Mutations in a minibinder designed against a Streptomyces oxidoreductase

The target is an LLM class flavin-dependent oxidoreductase from an unclassified Streptomyces, possibly a single domain of it.

Target sequence: MSDLVFGLDTFGDVPTDDSGHPVSDARAIRLVLDEAVLAEETGVDVLALGEHHRPEFAISSPETVLAGIATRTSRTRAIKTLGVGRFDLIYTTGAQPISARLRTVELYGTKVLPMVRDILAG

Starting binder sequence: DYYALDPNFVVKENLYVKSIRVLNEEGNEVMKEDYEPGEVKSDPDDVTIYFMAIAMVGVLQYYDKKPSEVVVTFSDGSTLTKKIERQ

Predicted structure:
Amino acid sequence: MSDLVFGLDTFGDVPTDDSGHPVSDARAIRLVLDEAVLAEETGVDVLALGEHHRPEFAISSPETVLAGIATRTSRTRAIKTLGVGRFDLIYTTGAQPISARLRTVELYGTKVLPMVRDILAG
Amino acid sequence: DYYALDPNFVVKENLYVKSIRVLNEEGNEVMKEDYEPGEVKSDPDDVTIYFMAIAMVGVLQYYDKKPSEVVVTFSDGSTLTKKIERQ
Repeated sequence: MSDLVFGLDTFGDVPTDDSGHPVSDARAIRLVLDEAVLAEETGVDVLALGEHHRPEFAISSPETVLAGIATRTSRTRAIKTLGVGRFDLIYTTGAQPISARLRTVELYGTKVLPMVRDILAG
Repeated sequence: DYYALDPNFVVKENLYVKSIRVLNEEGNEVMKEDYEPGEVKSDPDDVTIYFMAIAMVGVLQYYDKKPSEVVVTFSDGSTLTKKIERQ
């Protein structure tokens, strides 16, 4: 099925820096923009954003972040989390190191999705 | 329905992941992902293995390939097997 569409999903969890400290909300949002670019570079079709109003999450207005993504990507769609019609990996959980988050995005796009597409191709 | 995995995927610190396999209910391999040395580290504070496993299982379940078990093989040849629990 060459038309399969796959996504990643995040609520903008605040990551940790190399010293294990939470980063600012601004840095966390910029990481999401970087992850969207990386997702596009590695073949991920969609990045979906949810919102969460607790301090552990940087995104309270996903529409603003979606606009930021749209200025940095061409092919990968940036949308609000809708939960319909597609498999999306929620790729963030709490206070993860930045490098681990980026690695998850990269491996999903370069390793998992190509293998899945091959298995599902008929 | 959907399936859940126990997130504890660390056997020993300072190992790397060689592969992650998904087996169906008949015990047959339905998916295998091989990793380059150093790509994915076994670390109790790094849940990358968990996210790779749930991505593989989630897609296979979504497309009705009936995943049953995940087998992680580490750099020293040891393995970790997790059953996929139906929710």

All structures here are computed, so every effect on binding is a prediction rather than a measurement.

The first candidate makes K32→R and E39→D in the starting binder, which serves as the template. K32, on the binder's second strand, grazes target M115, and E39, in a loop, forms a salt bridge with target K111. Predicted binding is essentially unchanged, and the template stays. R32 remains marginal, while D39 keeps the salt bridge and rests against target L107. Both mutations preserve charge, which probably explains the tolerance.

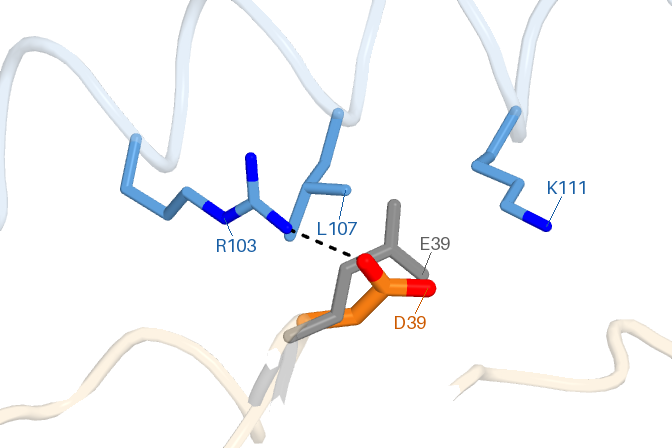
E39→D beside target R103, L107 and K111, with the old side chain gray, the new one orange and target residues blue. Here and below, any dashes link polar atoms that lie close in one sampled model; the text counts only contacts that most of the models share.

The next candidate combines V40→I and F51→Q. Loop residue V40 brushes target L107, and F51, on the binder's first helix, lies against target Y91, T92, T93 and T104. The modelled interface improves, and this pair enters the template. I40 now packs against L107, and Q51 hydrogen-bonds to the backbone of Y91 while contacting Y91 and T104. Binder T48 also meets target R103. An amide may suit the exposed backbone of this target loop better than a phenyl ring, although the two mutations' contributions cannot be separated.

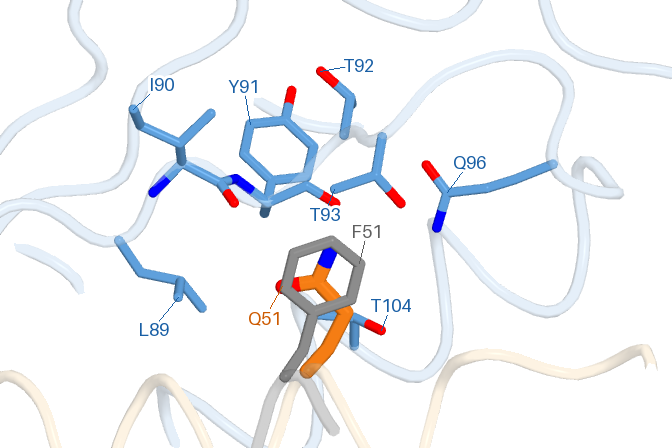
F51→Q with target residues L89 to T93, Q96 and T104.

E39→A and M56→A together shorten the binder's salt-bridge partner for target K111 and a helix residue that contacts target V112. The candidate is predicted to bind far more weakly and is dropped. It has no reliable docked position from which to read contacts. Loss of the charge pair, of methionine's hydrophobic bulk, or of both could be responsible.

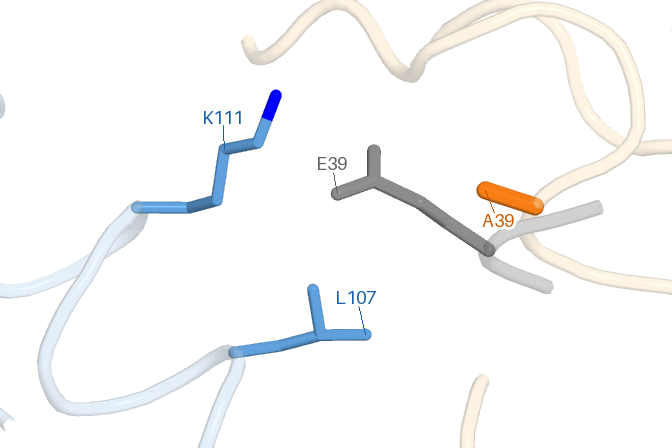
E39→A, laid onto the template's pose, near target L107 and K111.

Another candidate carries E33→R and I54→M. In the template, strand residue E33 lies against target K111 and M115, and helix residue I54 only skims target F87 and L89. The modelled interface deteriorates sharply, and the template is kept. The binder can no longer be placed with confidence. Arginine next to K111 could be repelled by the like charge, but the methionine may also contribute.

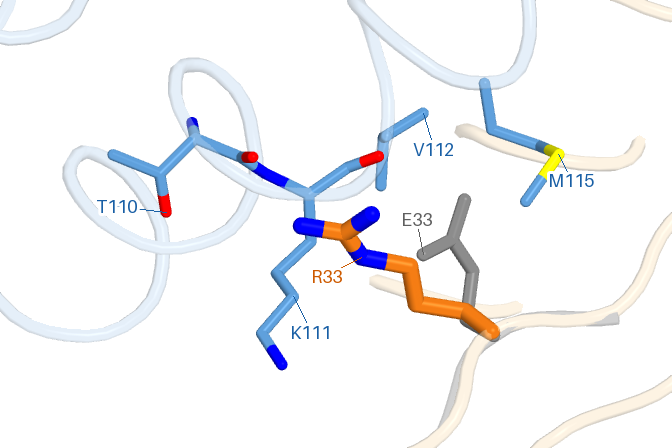
E33→R, laid onto the template's pose, near target T110, K111, V112 and M115.

Y35→Q is paired with I54→N. Y35 extends from the binder's strand onto target L107, and I54 sits at the edge of target F87 and L89. Much weaker binding is predicted, so neither mutation is retained. The binding orientation is again uncertain. Both mutations put a polar amide beside hydrophobic target residues, a plausible cost that cannot be assigned to either alone.

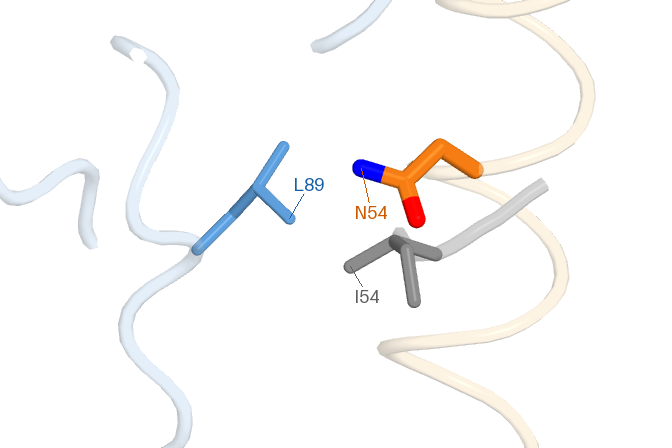
I54→N beside target L89.

Q51→A and K65→L alter the glutamine that hydrogen-bonds to target Y91 and a binder loop residue lying just within reach of target I119 and L120. This candidate is predicted to bind more weakly and is set aside. A51 contacts only T104, L65 merely grazes I119, and binder T48 loses target R103. The missing hydrogen bond and packing at Y91 are the likeliest cause, though K65→L is not tested separately.

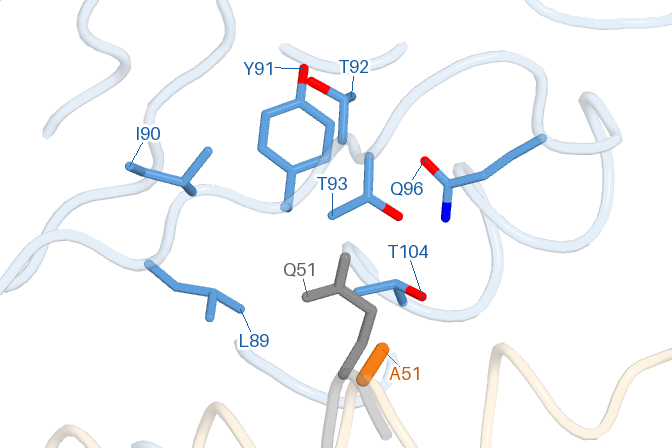
Q51→A with target residues L89 to T93, Q96 and T104.

A55→L enlarges a binder helix residue that sits against target L89, Y108 and V112. The modelled interface deteriorates, and the template keeps alanine. L55 reaches target L8 and Y91 in addition to L89 and Y108, and binder Y35 gains target K111. However, the contact between position 55 and V112 disappears, as do binder T48's contact with target R103 and binder Y62's hydrogen bond to the backbone of target R86. Losses toward both ends of the helix suggest that the larger side chain changes how the whole helix sits.

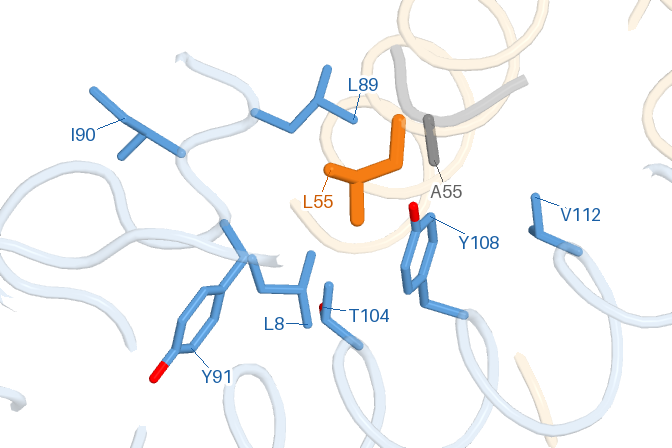
A55→L among target L8, L89, Y91, Y108 and V112.

I54→L rearranges the branching of a binder side chain in light contact with target F87 and L89. Predicted binding holds steady, and the template is unchanged. L54 settles more fully against L89 without a clear benefit. This peripheral position appears to accept either of two hydrophobic residues of the same size.

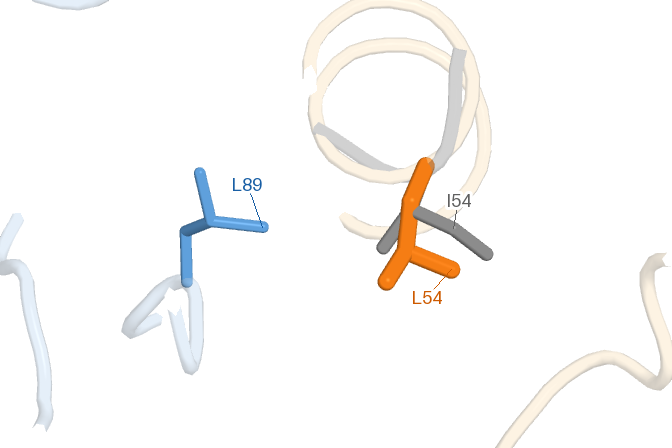
I54→L beside target L89.

E39→Q removes the charge from the binder loop residue paired with target K111. The modelled interface is about as good as before, and E39 stays. Q39 forms no salt bridge and makes only glancing contact with target R103, L107 and K111. The bridge therefore seems dispensable, as exposed charge pairs often are. This shifts suspicion for the earlier double-alanine result toward M56→A, without proving it.

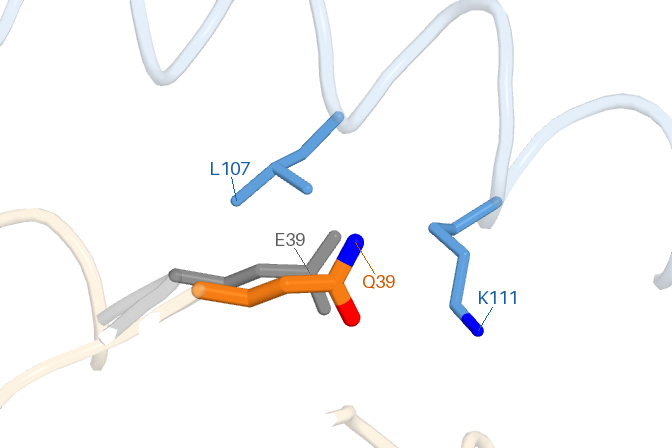
E39→Q near target L107 and K111.

A55→N introduces an amide where the binder's methyl group meets target L89, Y108 and V112. The candidate is predicted to bind far more weakly and is discarded. No dependable binding geometry emerges. Asparagine is both larger and more polar than alanine, and it probably cannot replace its hydrogen bonds to water in this hydrophobic patch.

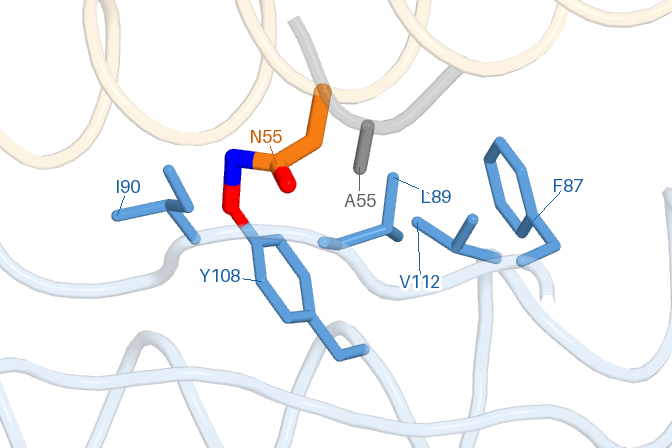
A55→N among target F87, L89, I90, Y108 and V112.

A further candidate joins E33→L to A55→N, changing the binder's strand contact with target K111 and M115 as well as its helix contact with target L89, Y108 and V112. Here too the modelled interface deteriorates severely, leaving the template as it is. The binder's placement remains unresolved. Because A55→N produces a comparable loss alone, the result shows only that L33 does not rescue it.

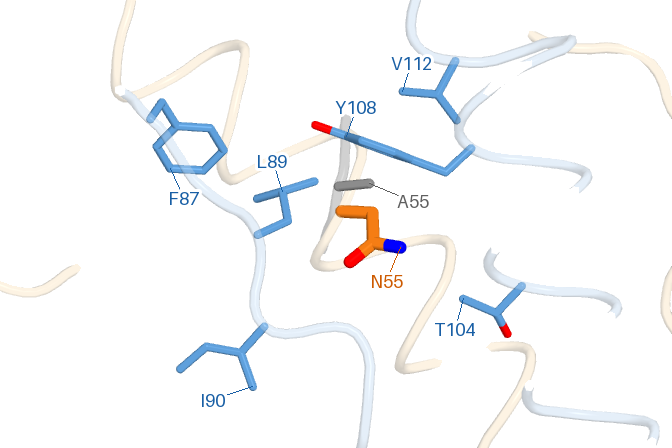
A55→N, in the candidate that also carries E33→L, among target F87, L89, T104, Y108 and V112.

V59→L lengthens a binder helix residue facing target F6, F87 and V116. The candidate is predicted to bind more tightly and becomes the template. L59 touches the same target residues as valine, so the contacts alone do not explain the gain. Its extra carbon may fill the hydrophobic space more completely, and leucine also generally favors a helix more than valine does.

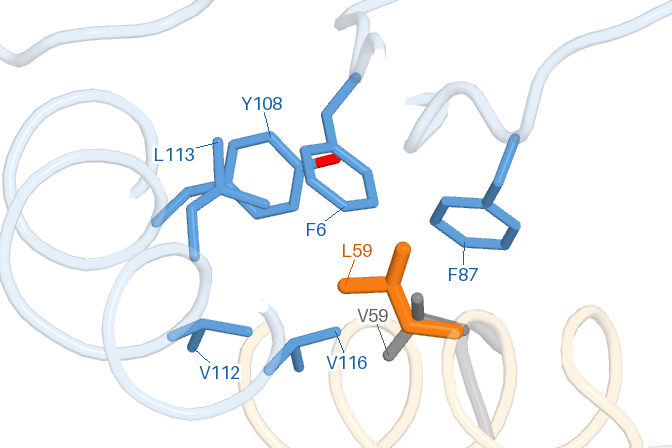
V59→L among target F6, F87, Y108, V112, L113 and V116.

G58→A adds a methyl group where the binder helix passes close to target F87. Predicted binding becomes much weaker, and glycine is retained. A58 presses against F87, while binder Y62 loses its hydrogen bond to the backbone of target R86. Although alanine usually stabilizes helices, even a methyl group here may hold the helix away from the target loop.

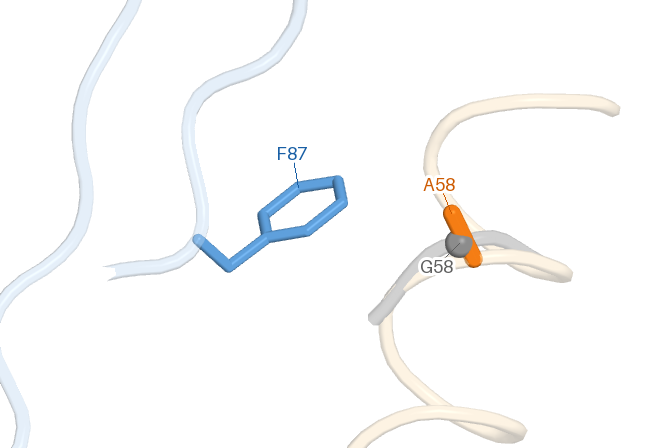
G58→A beside target F87.

T48→V exchanges a hydroxyl for a methyl group on a binder helix residue that contacts target R103. The modelled interface improves, and the mutation is carried forward. V48 packs against both A100 and R103, and binder M52 gains contact with target Y108, although binder D46 loses its salt bridge with R103. Valine keeps threonine's shape and probably better matches the nonpolar surface formed by A100 and the stem of the arginine.

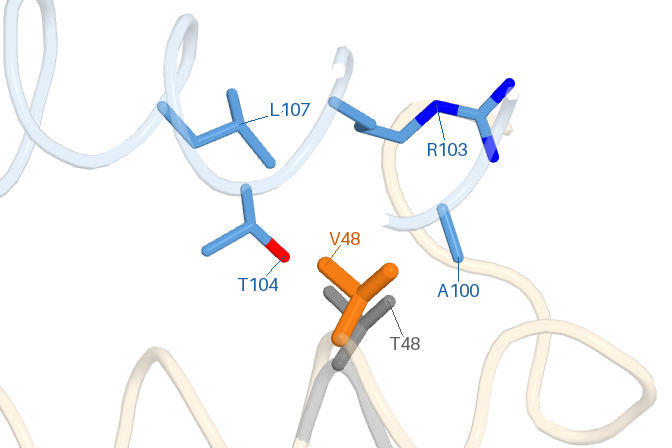
T48→V near target A100, R103, T104 and L107.

E33→Q neutralizes the binder strand residue lying against target K111 and M115. Weaker binding is predicted, so the template keeps E33. Q33 still contacts K111 but loses M115, and a new backbone hydrogen bond between binder E39 and target R103 does not compensate. The negative charge may help near K111 even without a modelled salt bridge, and the lost packing may also matter.

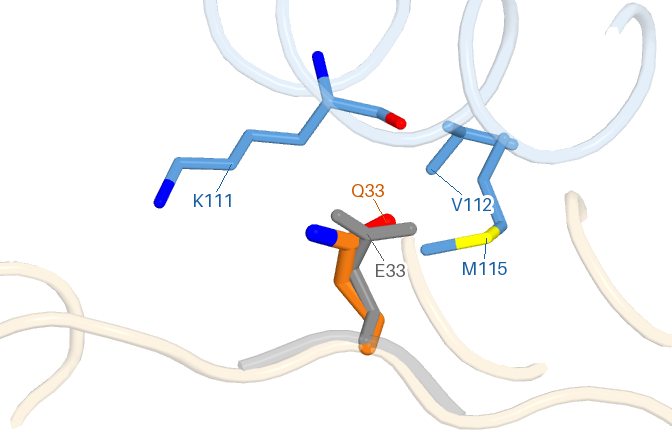
E33→Q near target K111, V112 and M115.

A55→G removes the binder methyl group that, in the current template, rests on target L89 and Y108. The modelled interface deteriorates markedly, and the candidate is rejected. G55 only skims target F87 and L89, while binder E39 again gains a backbone hydrogen bond to target R103. Glycine probably leaves a gap and makes the helix more flexible. Together with the leucine and asparagine results, this points to a site that fits a small nonpolar side chain closely.

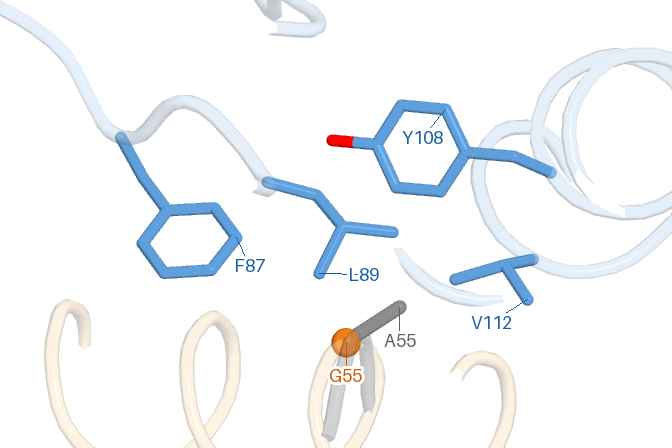
A55→G among target F87, L89, Y108 and V112.

Y35→F deletes the hydroxyl from the binder strand residue in contact with target L107 and K111. There is no appreciable change in predicted binding, and tyrosine stays. F35 keeps K111 but no longer packs against L107. Neither the hydroxyl nor that particular contact appears essential when the aromatic ring remains.

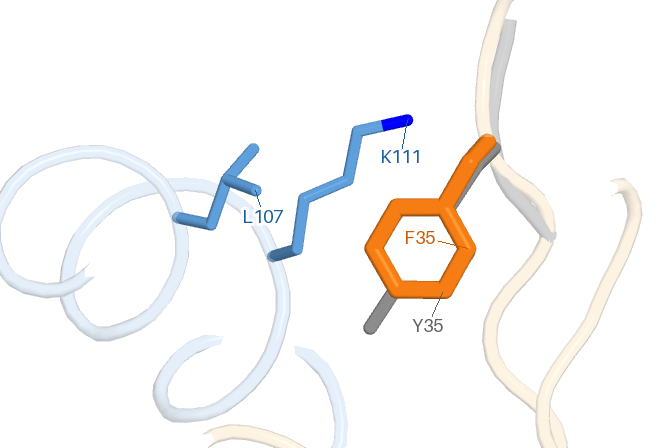
Y35→F near target L107 and K111.

V47→Q places a longer, polar side chain near the start of the binder helix, where valine contacts target Q96. The candidate is predicted to bind about as well as the template, which is kept. Q47 makes only light contact with Q96. This edge of the interface probably contributes little and is exposed enough to accept a polar group.

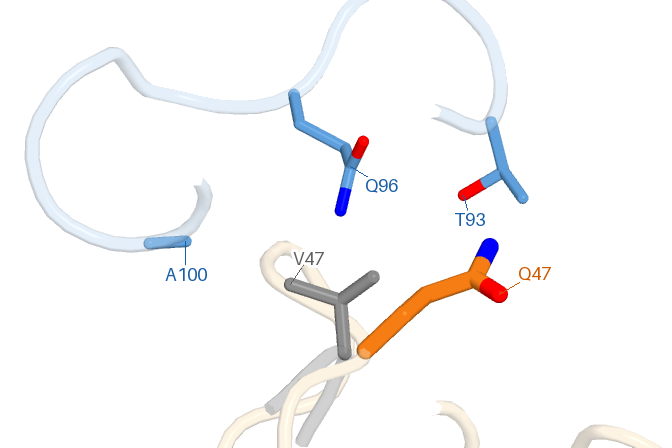
V47→Q near target T93, Q96 and A100.

V48→A trims the binder side chain resting on target A100 and R103. The candidate is predicted to bind far more weakly, and valine remains. A48 contacts target T104 instead, binder V47 loses target Q96, and binder Q51 no longer packs against target Y91. The salt bridge from binder D46 to R103 returns but does not offset these losses. Valine's branched bulk appears to keep this end of the helix seated.

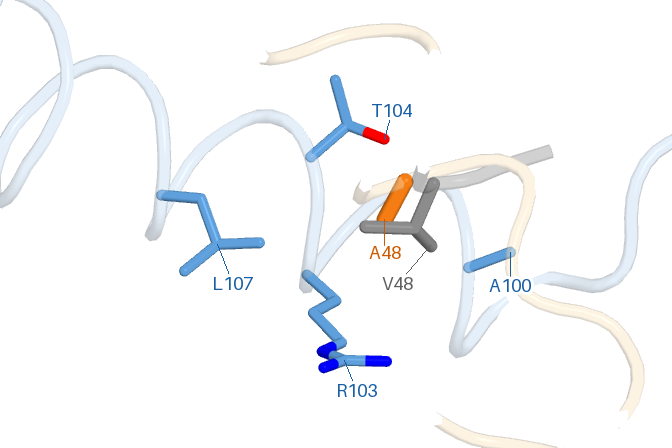
V48→A near target A100, R103, T104 and L107.

The best design overall carries V40→I, T48→V, F51→Q and V59→L. It is predicted to bind far more tightly than the starting binder, and its interface is modelled with confidence.

Final binder sequence: DYYALDPNFVVKENLYVKSIRVLNEEGNEVMKEDYEPGEIKSDPDDVVIYQMAIAMVGLLQYYDKKPSEVVVTFSDGSTLTKKIERQ

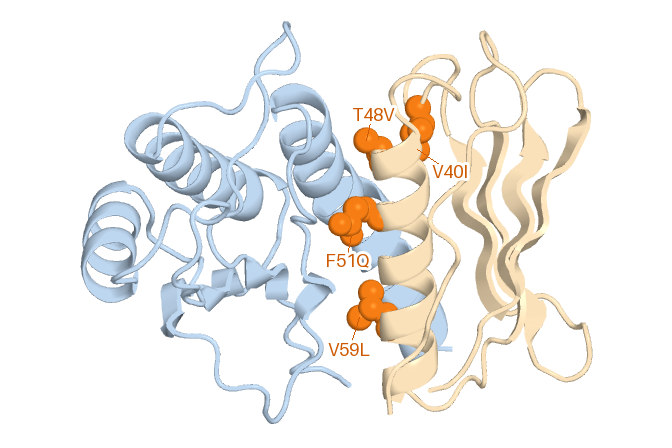
The whole final complex, with the target pale blue, the binder pale orange and the side chains that differ from the start as orange spheres.

The predictions favor a binder helix whose side chains closely match a largely hydrophobic target surface. Binder position 48 does best with a branched nonpolar residue against target A100 and R103, and position 59 prefers leucine to valine against target F6, F87 and V116. Between them, position 55 favors alanine against target L89 and Y108, and position 58 favors glycine beside target F87. Glutamine at 51 supplies hydrogen bonds to the backbone of target I90 and Y91, with isoleucine at 40 covering target L107, although their benefit is seen only together. On the binder's strand, glutamate is preferred at 33, beside target K111 and M115.

Further contacts in the final model come from binder M31 on target V112, M115, V116 and I119, M52 on target T104, L107 and Y108, M56 on target V112, Y62 on target R86 and F87, and Y63 on target L4, F6 and L120, but none of these is mutated alone. Binder positions 35, 39, 47 and 54 tolerate the single mutations tried, and the salt bridges from binder E39 and D46 appear expendable. The models argue against a larger, polar or absent side chain at 55, added bulk at 58, a smaller residue at 48 and loss of the charge at 33.